The target is cytidylate kinase from a Candidatus Woesearchaeota archaeon.

Target sequence: MIITISGDAGSGKSTVAEIVSKKLKYKHYSVGDFMRIISRKRGLTLLQVSELAEKDESIDEELDDMQIELGKFEDHFVLDSRLGFHFVPKSLKVFLKVDVKEAAKRIFNHKRRLEEENKTLEATLENIKKRKKSELHRYKKYYNLNPYDKKNYDLVIDTTNNIAEQTADEIIKAVKNNK

Starting binder sequence: QDELEELFRRLLEELREEAPDDPRAYRIYLLFELLWEKMQESEELNEEERRRFFRRMAEMLIEFLEEFRRARKRQ

Folding the sequences together gives this model.
Amino acid sequence: MIITISGDAGSGKSTVAEIVSKKLKYKHYSVGDFMRIISRKRGLTLLQVSELAEKDESIDEELDDMQIELGKFEDHFVLDSRLGFHFVPKSLKVFLKVDVKEAAKRIFNHKRRLEEENKTLEATLENIKKRKKSELHRYKKYYNLNPYDKKNYDLVIDTTNNIAEQTADEIIKAVKNNK
Amino acid sequence: QDELEELFRRLLEELREEAPDDPRAYRIYLLFELLWEKMQESEELNEEERRRFFRRMAEMLIEFLEEFRRARKRQ
Repeated sequence: MIITISGDAGSGKSTVAEIVSKKLKYKHYSVGDFMRIISRKRGLTLLQVSELAEKDESIDEELDDMQIELGKFEDHFVLDSRLGFHFVPKSLKVFLKVDVKEAAKRIFNHKRRLEEENKTLEATLENIKKRKKSELHRYKKYYNLNPYDKKNYDLVIDTTNNIAEQTADEIIKAVKNNK
Repeated sequence: QDELEELFRRLLEELREEAPDDPRAYRIYLLFELLWEKMQESEELNEEERRRFFRRMAEMLIEFLEEFRRARKRQ
């Protein structure tokens, strides 16, 4: 079975995906993995590829195509990707939601551990909302998609009051029951 | 074991040599590079699992290269 995991900013998507993959003995892929390969093959840093992707549709096309091809060649993996549900349509499609105030707390606390101290909790909250609006506009324009529409997914889990392990266990239970 | 890894490396090199001329070959090359990196990052693979990985990868590359070359002969 293939599992695609999308979610709100601050939902713990990457951590949950890692836990699920380890417990199922599945491989774990993320958009970051694809970006690193593209970066290496183009002779660019990750920052340079990210900046280029804002201006050059070919980066997004490579990312999209790699996800499509991964779904054709591989099985028994977790894909940590916002648009993975679309590019790997035969997957079990999971969305991790989180209350925006809790997301802001998680992101703010994480940034303080990384010593990025130039933002407040209120600024973090506003940035989450602003990024989501910008992303929705871009996804609609370029893909005619809304990845936040819960109708796209087989399983929607509210992570607001969960630790990552609890969320991962819900996904694993759904995998075992959805045979 | 070393034979399957060597076969995979040779097949990947064949694909890499064709990648500059064909966007489809380039995308497949990127994918197999990713899959290989993911296997190498796994500290938990034993020798049998590693061998199964390379067998699977080589089989997929052979199938792709055969299909790819057949299509090019039609041009």

Every structure described here, and every gain, loss or lack of change in binding, is a computed estimate rather than a measurement.

## K38N

Lys38, in the binder's second helix, forms a salt bridge with target Asp33, hydrogen-bonds to the backbone of target His28, and lies against target Tyr29 and Asp33. K38N is predicted to make the binder bind worse, so the starting design remains the template, the best design so far and the basis for the next variant.

The variant has no reliable modelled pose. Asparagine is short and neutral, so it probably cannot replace either the charge pair or lysine's reach to the target's strand.

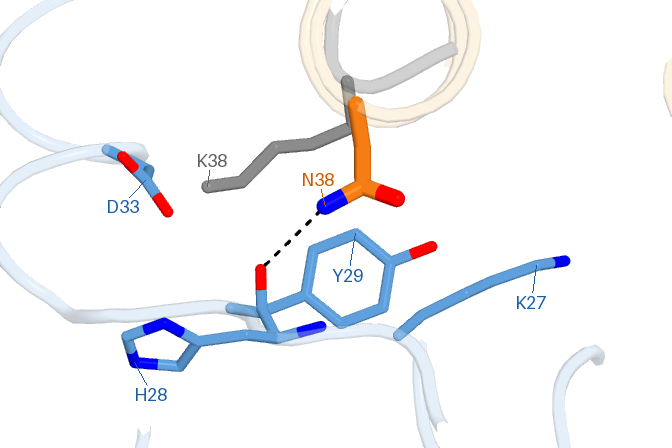
K38N near target Lys27, His28, Tyr29 and Asp33, with the old side chain in gray, the new one in orange and target residues in blue. Here and below, any dashes link polar atoms that lie close in one sampled model; the description keeps to bonds found in a majority of the models.

## I28L and F64V

Binder Ile28, in the second helix, rests on target Glu69, while Phe64, in the third, has no consistent target contact. After I28L and F64V, the binder is predicted to bind more tightly, and this variant becomes the template.

Leu28 keeps the Glu69 contact and also reaches target Phe73, as does Val64. Two aliphatic side chains meeting that aromatic ring plausibly bury more nonpolar surface, although their individual contributions cannot be separated.

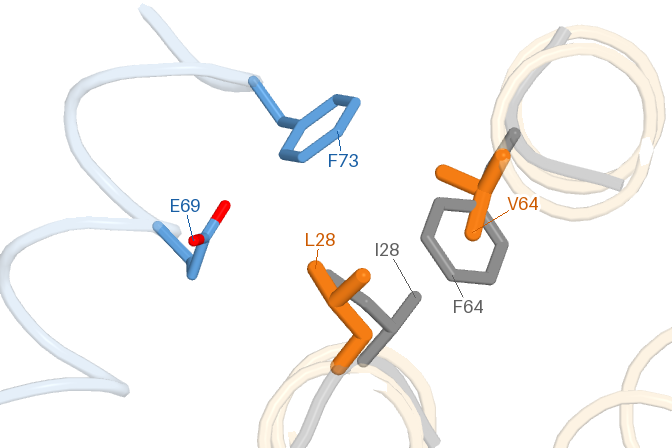
I28L and F64V beside target Glu69 and Phe73.

## E6R and E41R

Neither Glu6, in the binder's first helix, nor Glu41, in its second, keeps a contact with the target. Swapped into the template, E6R and E41R severely impair predicted binding and are dropped.

No dependable pose emerges, and the earlier contacts do not explain the loss. Two charge reversals could disturb the binder's own helices or its electrostatic match to the target.

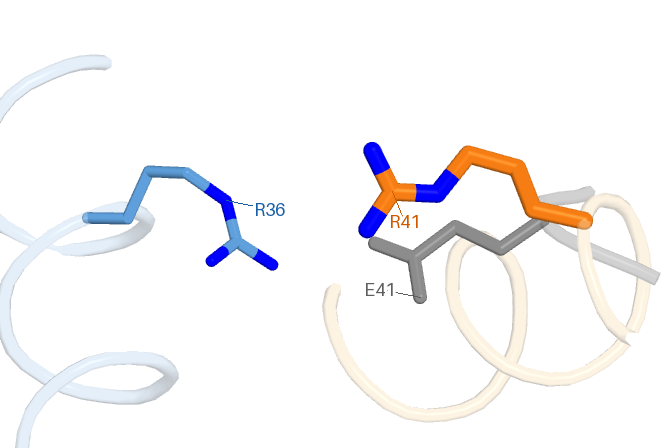
E41R with target Arg36.

## L28D and L34A

Binder Leu28 touches target Glu69 and Phe73. Leu34, further along the second helix, sits among target Tyr29, Asp33, Phe34, Ile37 and Met66. The computed call for L28D with L34A is much worse, and the template stands.

The variant cannot be placed on the target with confidence. Aspartate would put a negative charge beside Glu69, and alanine would leave a largely hydrophobic site underfilled. Either could account for the result.

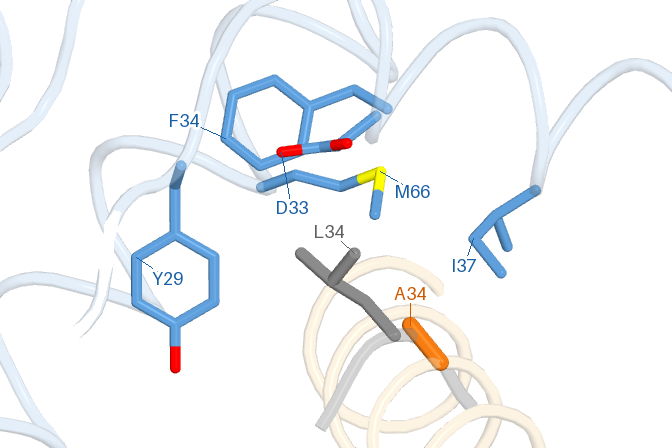
L34A among target Tyr29, Asp33, Phe34, Ile37 and Met66, with the variant laid onto the earlier design's pose.

## L4E and E47P

Binder Leu4, in the first helix, and Glu47, at the start of the third, make no lasting target contacts. L4E and E47P leave predicted binding about the same and are not carried forward.

The new residues also stay out of the interface. Proline is often tolerated in the first turn of a helix, which may be why it has so little apparent cost here.

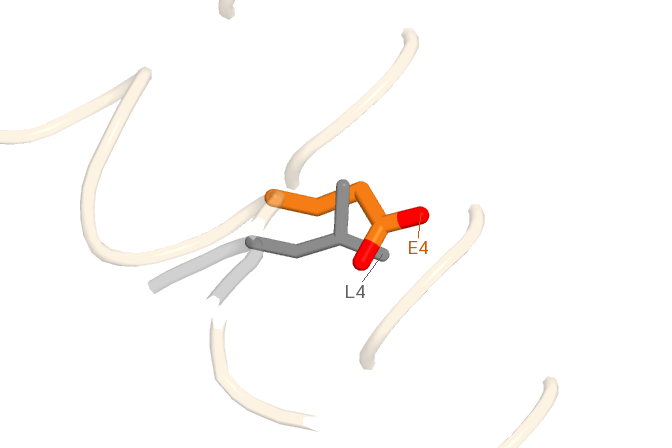
L4E, with no target residue close enough to draw.

## L34F and E37G

Binder Leu34 occupies the site lined by target Tyr29, Asp33, Phe34, Ile37 and Met66. One turn along, Glu37 touches target Ile37 and pairs with target Arg40. After L34F and E37G, the binder is expected to bind far more loosely, so both are discarded.

The model gives no trustworthy pose. Phenylalanine may be too bulky or rigid for the leucine site, while glycine removes a salt bridge and tends to destabilize helices. This pair does not show which matters more.

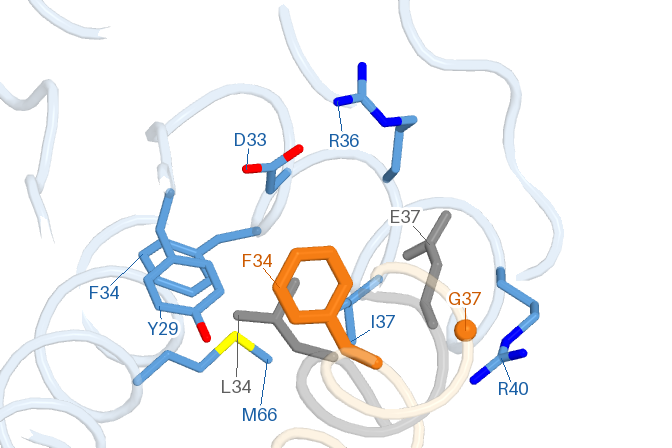
L34F and E37G near target Tyr29, Asp33, Phe34, Arg36, Ile37, Arg40 and Met66.

## R27E and E37Q

Binder Arg27, early in the second helix, lies against target Asp65 and forms a salt bridge with it. Glu37 bridges to target Arg40 and touches Ile37. Introduced into the template, R27E and E37Q sharply reduce predicted binding and are not kept.

The binding pose becomes uncertain. Glu27 would face an acidic stretch of target helix, where repulsion is likely, and neutral Gln37 cannot form the ion pair with Arg40.

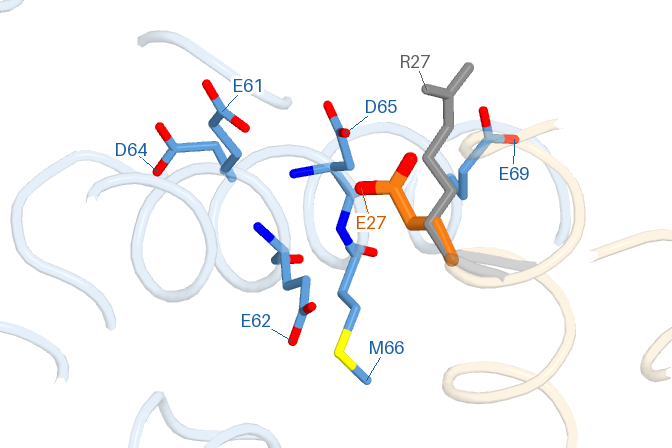
R27E facing target Glu61, Glu62, Asp64, Asp65, Met66 and Glu69, with the variant laid onto the earlier design's pose.

## P23K

Pro23 sits at the start of the binder's second helix without a stable target contact. For P23K, the predicted call is better, and the variant becomes the template.

Lys23 has no stable contact either, so direct interactions do not explain the gain. Longer-range attraction to the target's acidic helix, or a change in how the binder's helix begins, may contribute.

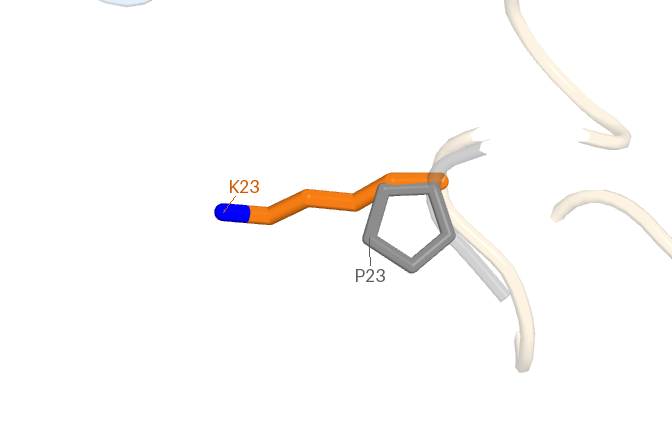
P23K, with no target residue near enough to be shown.

## D2S and L34A

Binder Asp2, in the first helix, has no regular target contact, whereas Leu34 touches target Tyr29, Asp33, Phe34, Ile37 and Met66. D2S and L34A make the binder bind much worse in the prediction, and neither is retained.

Ser2 remains out of contact, and Ala34 keeps only Phe34 and Ile37. Elsewhere, binder Tyr26 loses target Glu62, while binder Glu44 gains a salt bridge with target Lys22 and Phe53 meets target Lys27. The underfilled leucine site is the likelier cause, since both variants containing L34A fare badly, but the substitution is never tested alone.

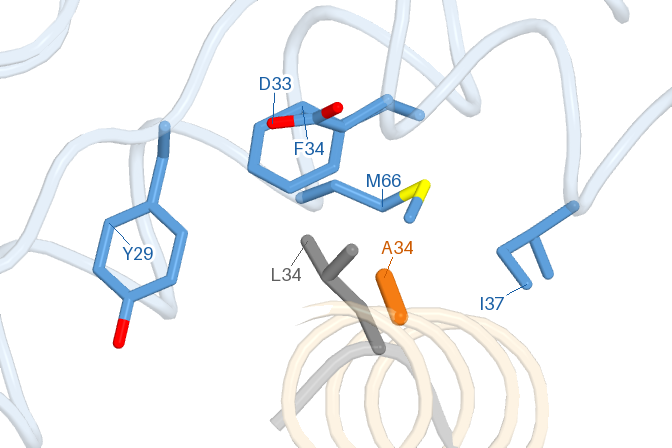
L34A with target Tyr29, Asp33, Phe34, Ile37 and Met66.

## E44Q and L45F

Glu44 and Leu45 lie in the loop between the binder's second and third helices, and neither holds a target contact in the template. After E44Q and L45F, the binder is modelled as binding more tightly, and both substitutions enter the template.

Gln44 hydrogen-bonds to the backbone of target Tyr26, and Phe45 lies against target Lys25 and Lys27, whose long aliphatic stems suit an aromatic ring. Binder Phe32 also gains target Phe73, Met39 gains Lys27, and Tyr29 hydrogen-bonds to Lys41. Binder Leu30 loses target Ile37, and Leu34 loses Tyr29 and Met66. Extending the interface to the loop appears to outweigh these losses.

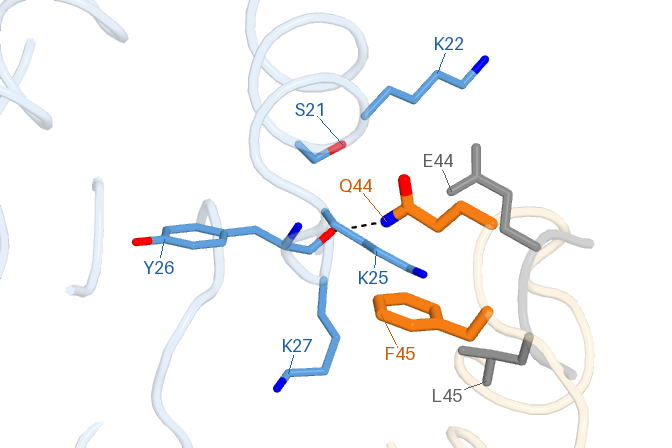
E44Q and L45F near target Ser21, Lys22, Lys25, Tyr26 and Lys27, with the old binder laid onto the new pose.

## E49Y

Glu49, in the binder's third helix, forms a salt bridge with target Lys25. Placed in the template, E49Y greatly weakens predicted binding and is set aside.

Tyr49 finds no steady partner. The Gln44 backbone hydrogen bond disappears, as do the Phe32 and Met39 contacts, although Leu34 regains target Tyr29. This single substitution suggests that the charge pair helps hold the neighboring loop against the target.

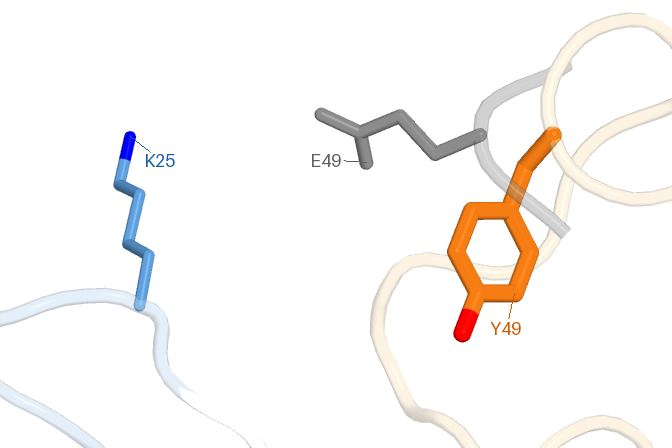
E49Y beside target Lys25.

## L30F and E33W

In the binder's second helix, Leu30 contacts target Lys41 and Met66, while Glu33 touches target Ile37 and forms a salt bridge with Lys41. The computed verdict on L30F with E33W is much worse, leaving the template unchanged.

Phe30 touches Ile37 and Lys41 but not Met66, and Trp33 touches only target Arg40. Binder Tyr29 loses its hydrogen bond to Lys41, and Arg27 trades its salt bridge with target Glu61 for one with Glu69. The large rings probably shift the helix, in addition to removing a charge partner for Lys41.

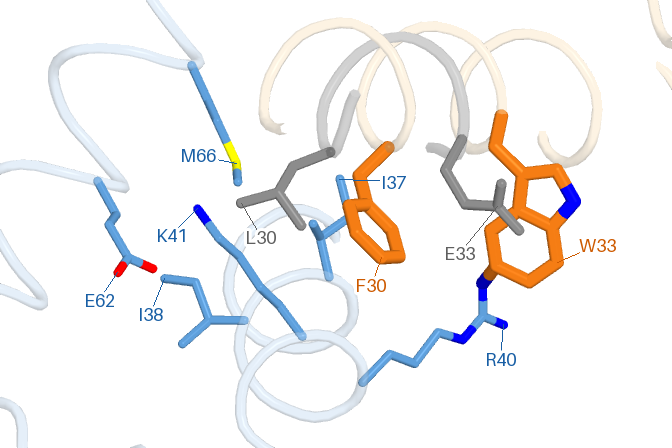
L30F and E33W near target Ile37, Ile38, Arg40, Lys41, Glu62 and Met66.

## R24G and R27Q

Binder Arg24 pairs with target Glu69, though it also lies near the positive Lys72. Binder Arg27 bridges to target Glu61 and Asp65 and touches Glu62. R24G and R27Q are predicted to make the binder bind far worse and are not adopted.

Gly24 makes no consistent contact, and Gln27 touches Glu62 and Asp65 without a charge pair. Binder Lys23 picks up a salt bridge with Glu61, but Lys38, Met39 and Phe53 lose contacts further away. Together with the R27E variant, this suggests that the target's acidic helix favors positive partners.

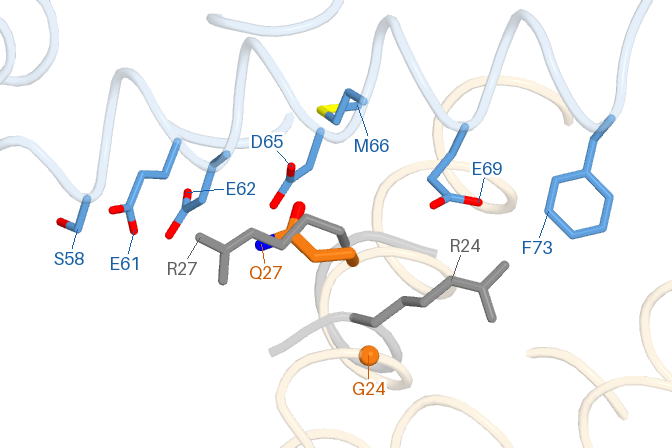
R24G and R27Q near target Ser58, Glu61, Glu62, Asp65, Met66, Glu69 and Phe73.

## L35R and M60Q

Leu35, in the binder's second helix, touches target Tyr29 and Glu74. Met60, in the third, rests on target Phe73. After L35R and M60Q, predicted binding is tighter, and the variant becomes the template.

Arg35 keeps Tyr29, adds target Leu70 and forms a salt bridge with Glu74. Gln60 still touches Phe73 and now hydrogen-bonds to its backbone. Binder Arg56 gives up its own bridge to Glu74 but also escapes the like charge of target Lys27, while Leu34 regains Tyr29 and Gln44 reaches Lys22. Both new side chains combine packing with a polar interaction, which plausibly suits this partly polar surface.

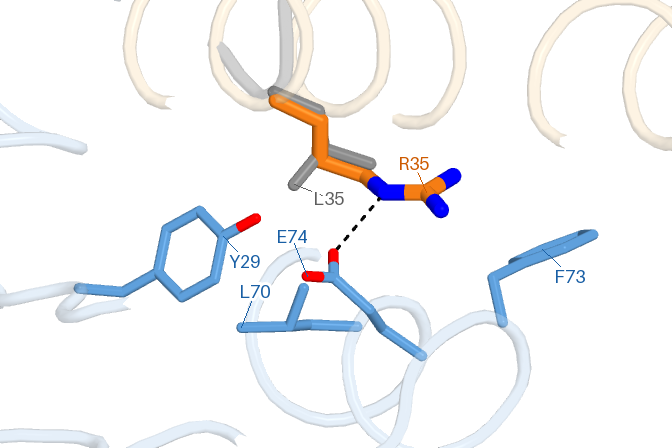
L35R with target Tyr29, Leu70, Phe73 and Glu74.

## F53A

Phe53, in the binder's third helix, lies against target Lys27 and Glu74. Swapped into the template, F53A does not appreciably alter predicted binding, and the template keeps Phe53.

Ala53 has no persistent target contact. Nearby contacts rearrange, and binder Glu33 gains a salt bridge with target Arg40. The ring's contacts with two charged residues seem to contribute little, or are offset by these adjustments.

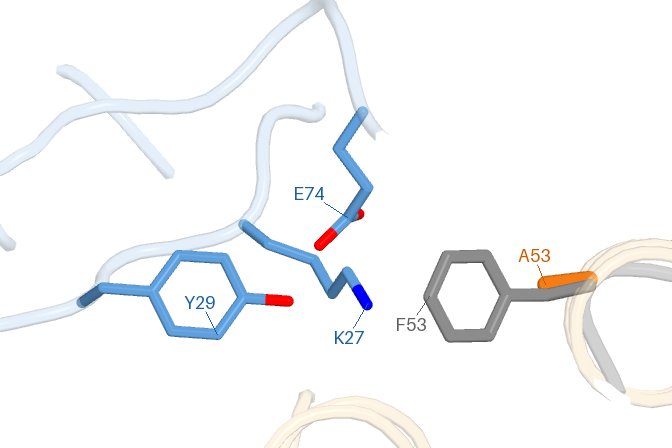
F53A near target Lys27, Tyr29 and Glu74.

## Best design and target preferences

The best design carries P23K, I28L, L35R, E44Q, L45F, M60Q and F64V. It is predicted to bind far better than the starting design, with a confidently modelled interface.

Final sequence: QDELEELFRRLLEELREEAPDDKRAYRLYLLFELRWEKMQESEQFNEEERRRFFRRMAEQLIEVLEEFRRARKRQ

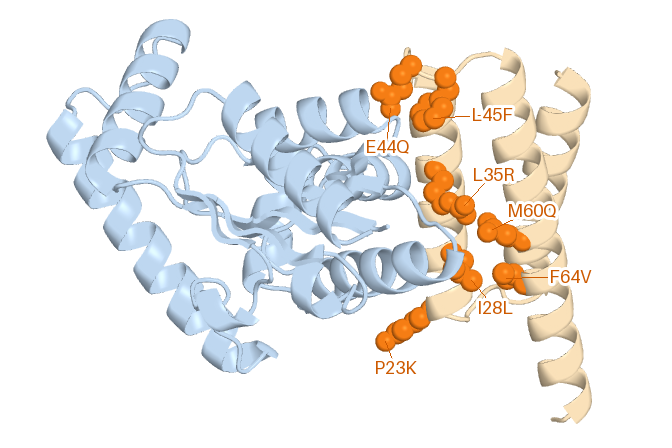
The whole final complex, with the target in pale blue, the binder in pale orange and side chains that differ from the start as orange spheres.

The predictions favor a binder whose second helix carries most of the interface, with aliphatic side chains at its center. Leu34 sits against target Tyr29 and Phe34, flanked by Leu30 on Met66 and Leu31 on Leu70. Target Phe73 is covered by binder Leu28, Phe32, Gln60 and Val64.

Around this center, they favor complementary charges. Binder Arg24 and Arg27 face target Glu61, Asp65 and Glu69, while Arg35 pairs with Glu74 and Lys38 with Asp33. Acidic residues at binder positions 33, 37 and 49 meet target Lys41, Arg40 and Lys25. Lysine is preferred over proline at 23. Glutamines at 44 and 60 bond to the target's backbone, and Phe45 covers the stems of target Lys25 and Lys27.

The predictions argue against shrinking or enlarging Leu34, crowding positions 30 and 33 with aromatic rings, placing acids at 27 or 28, removing the salt bridges described above, or reversing the charges at 6 and 41 together. Of these warnings, only those for Lys38 and Glu49 rest on single substitutions. Binder positions 4, 47 and 53 appear tolerant of the changes tried.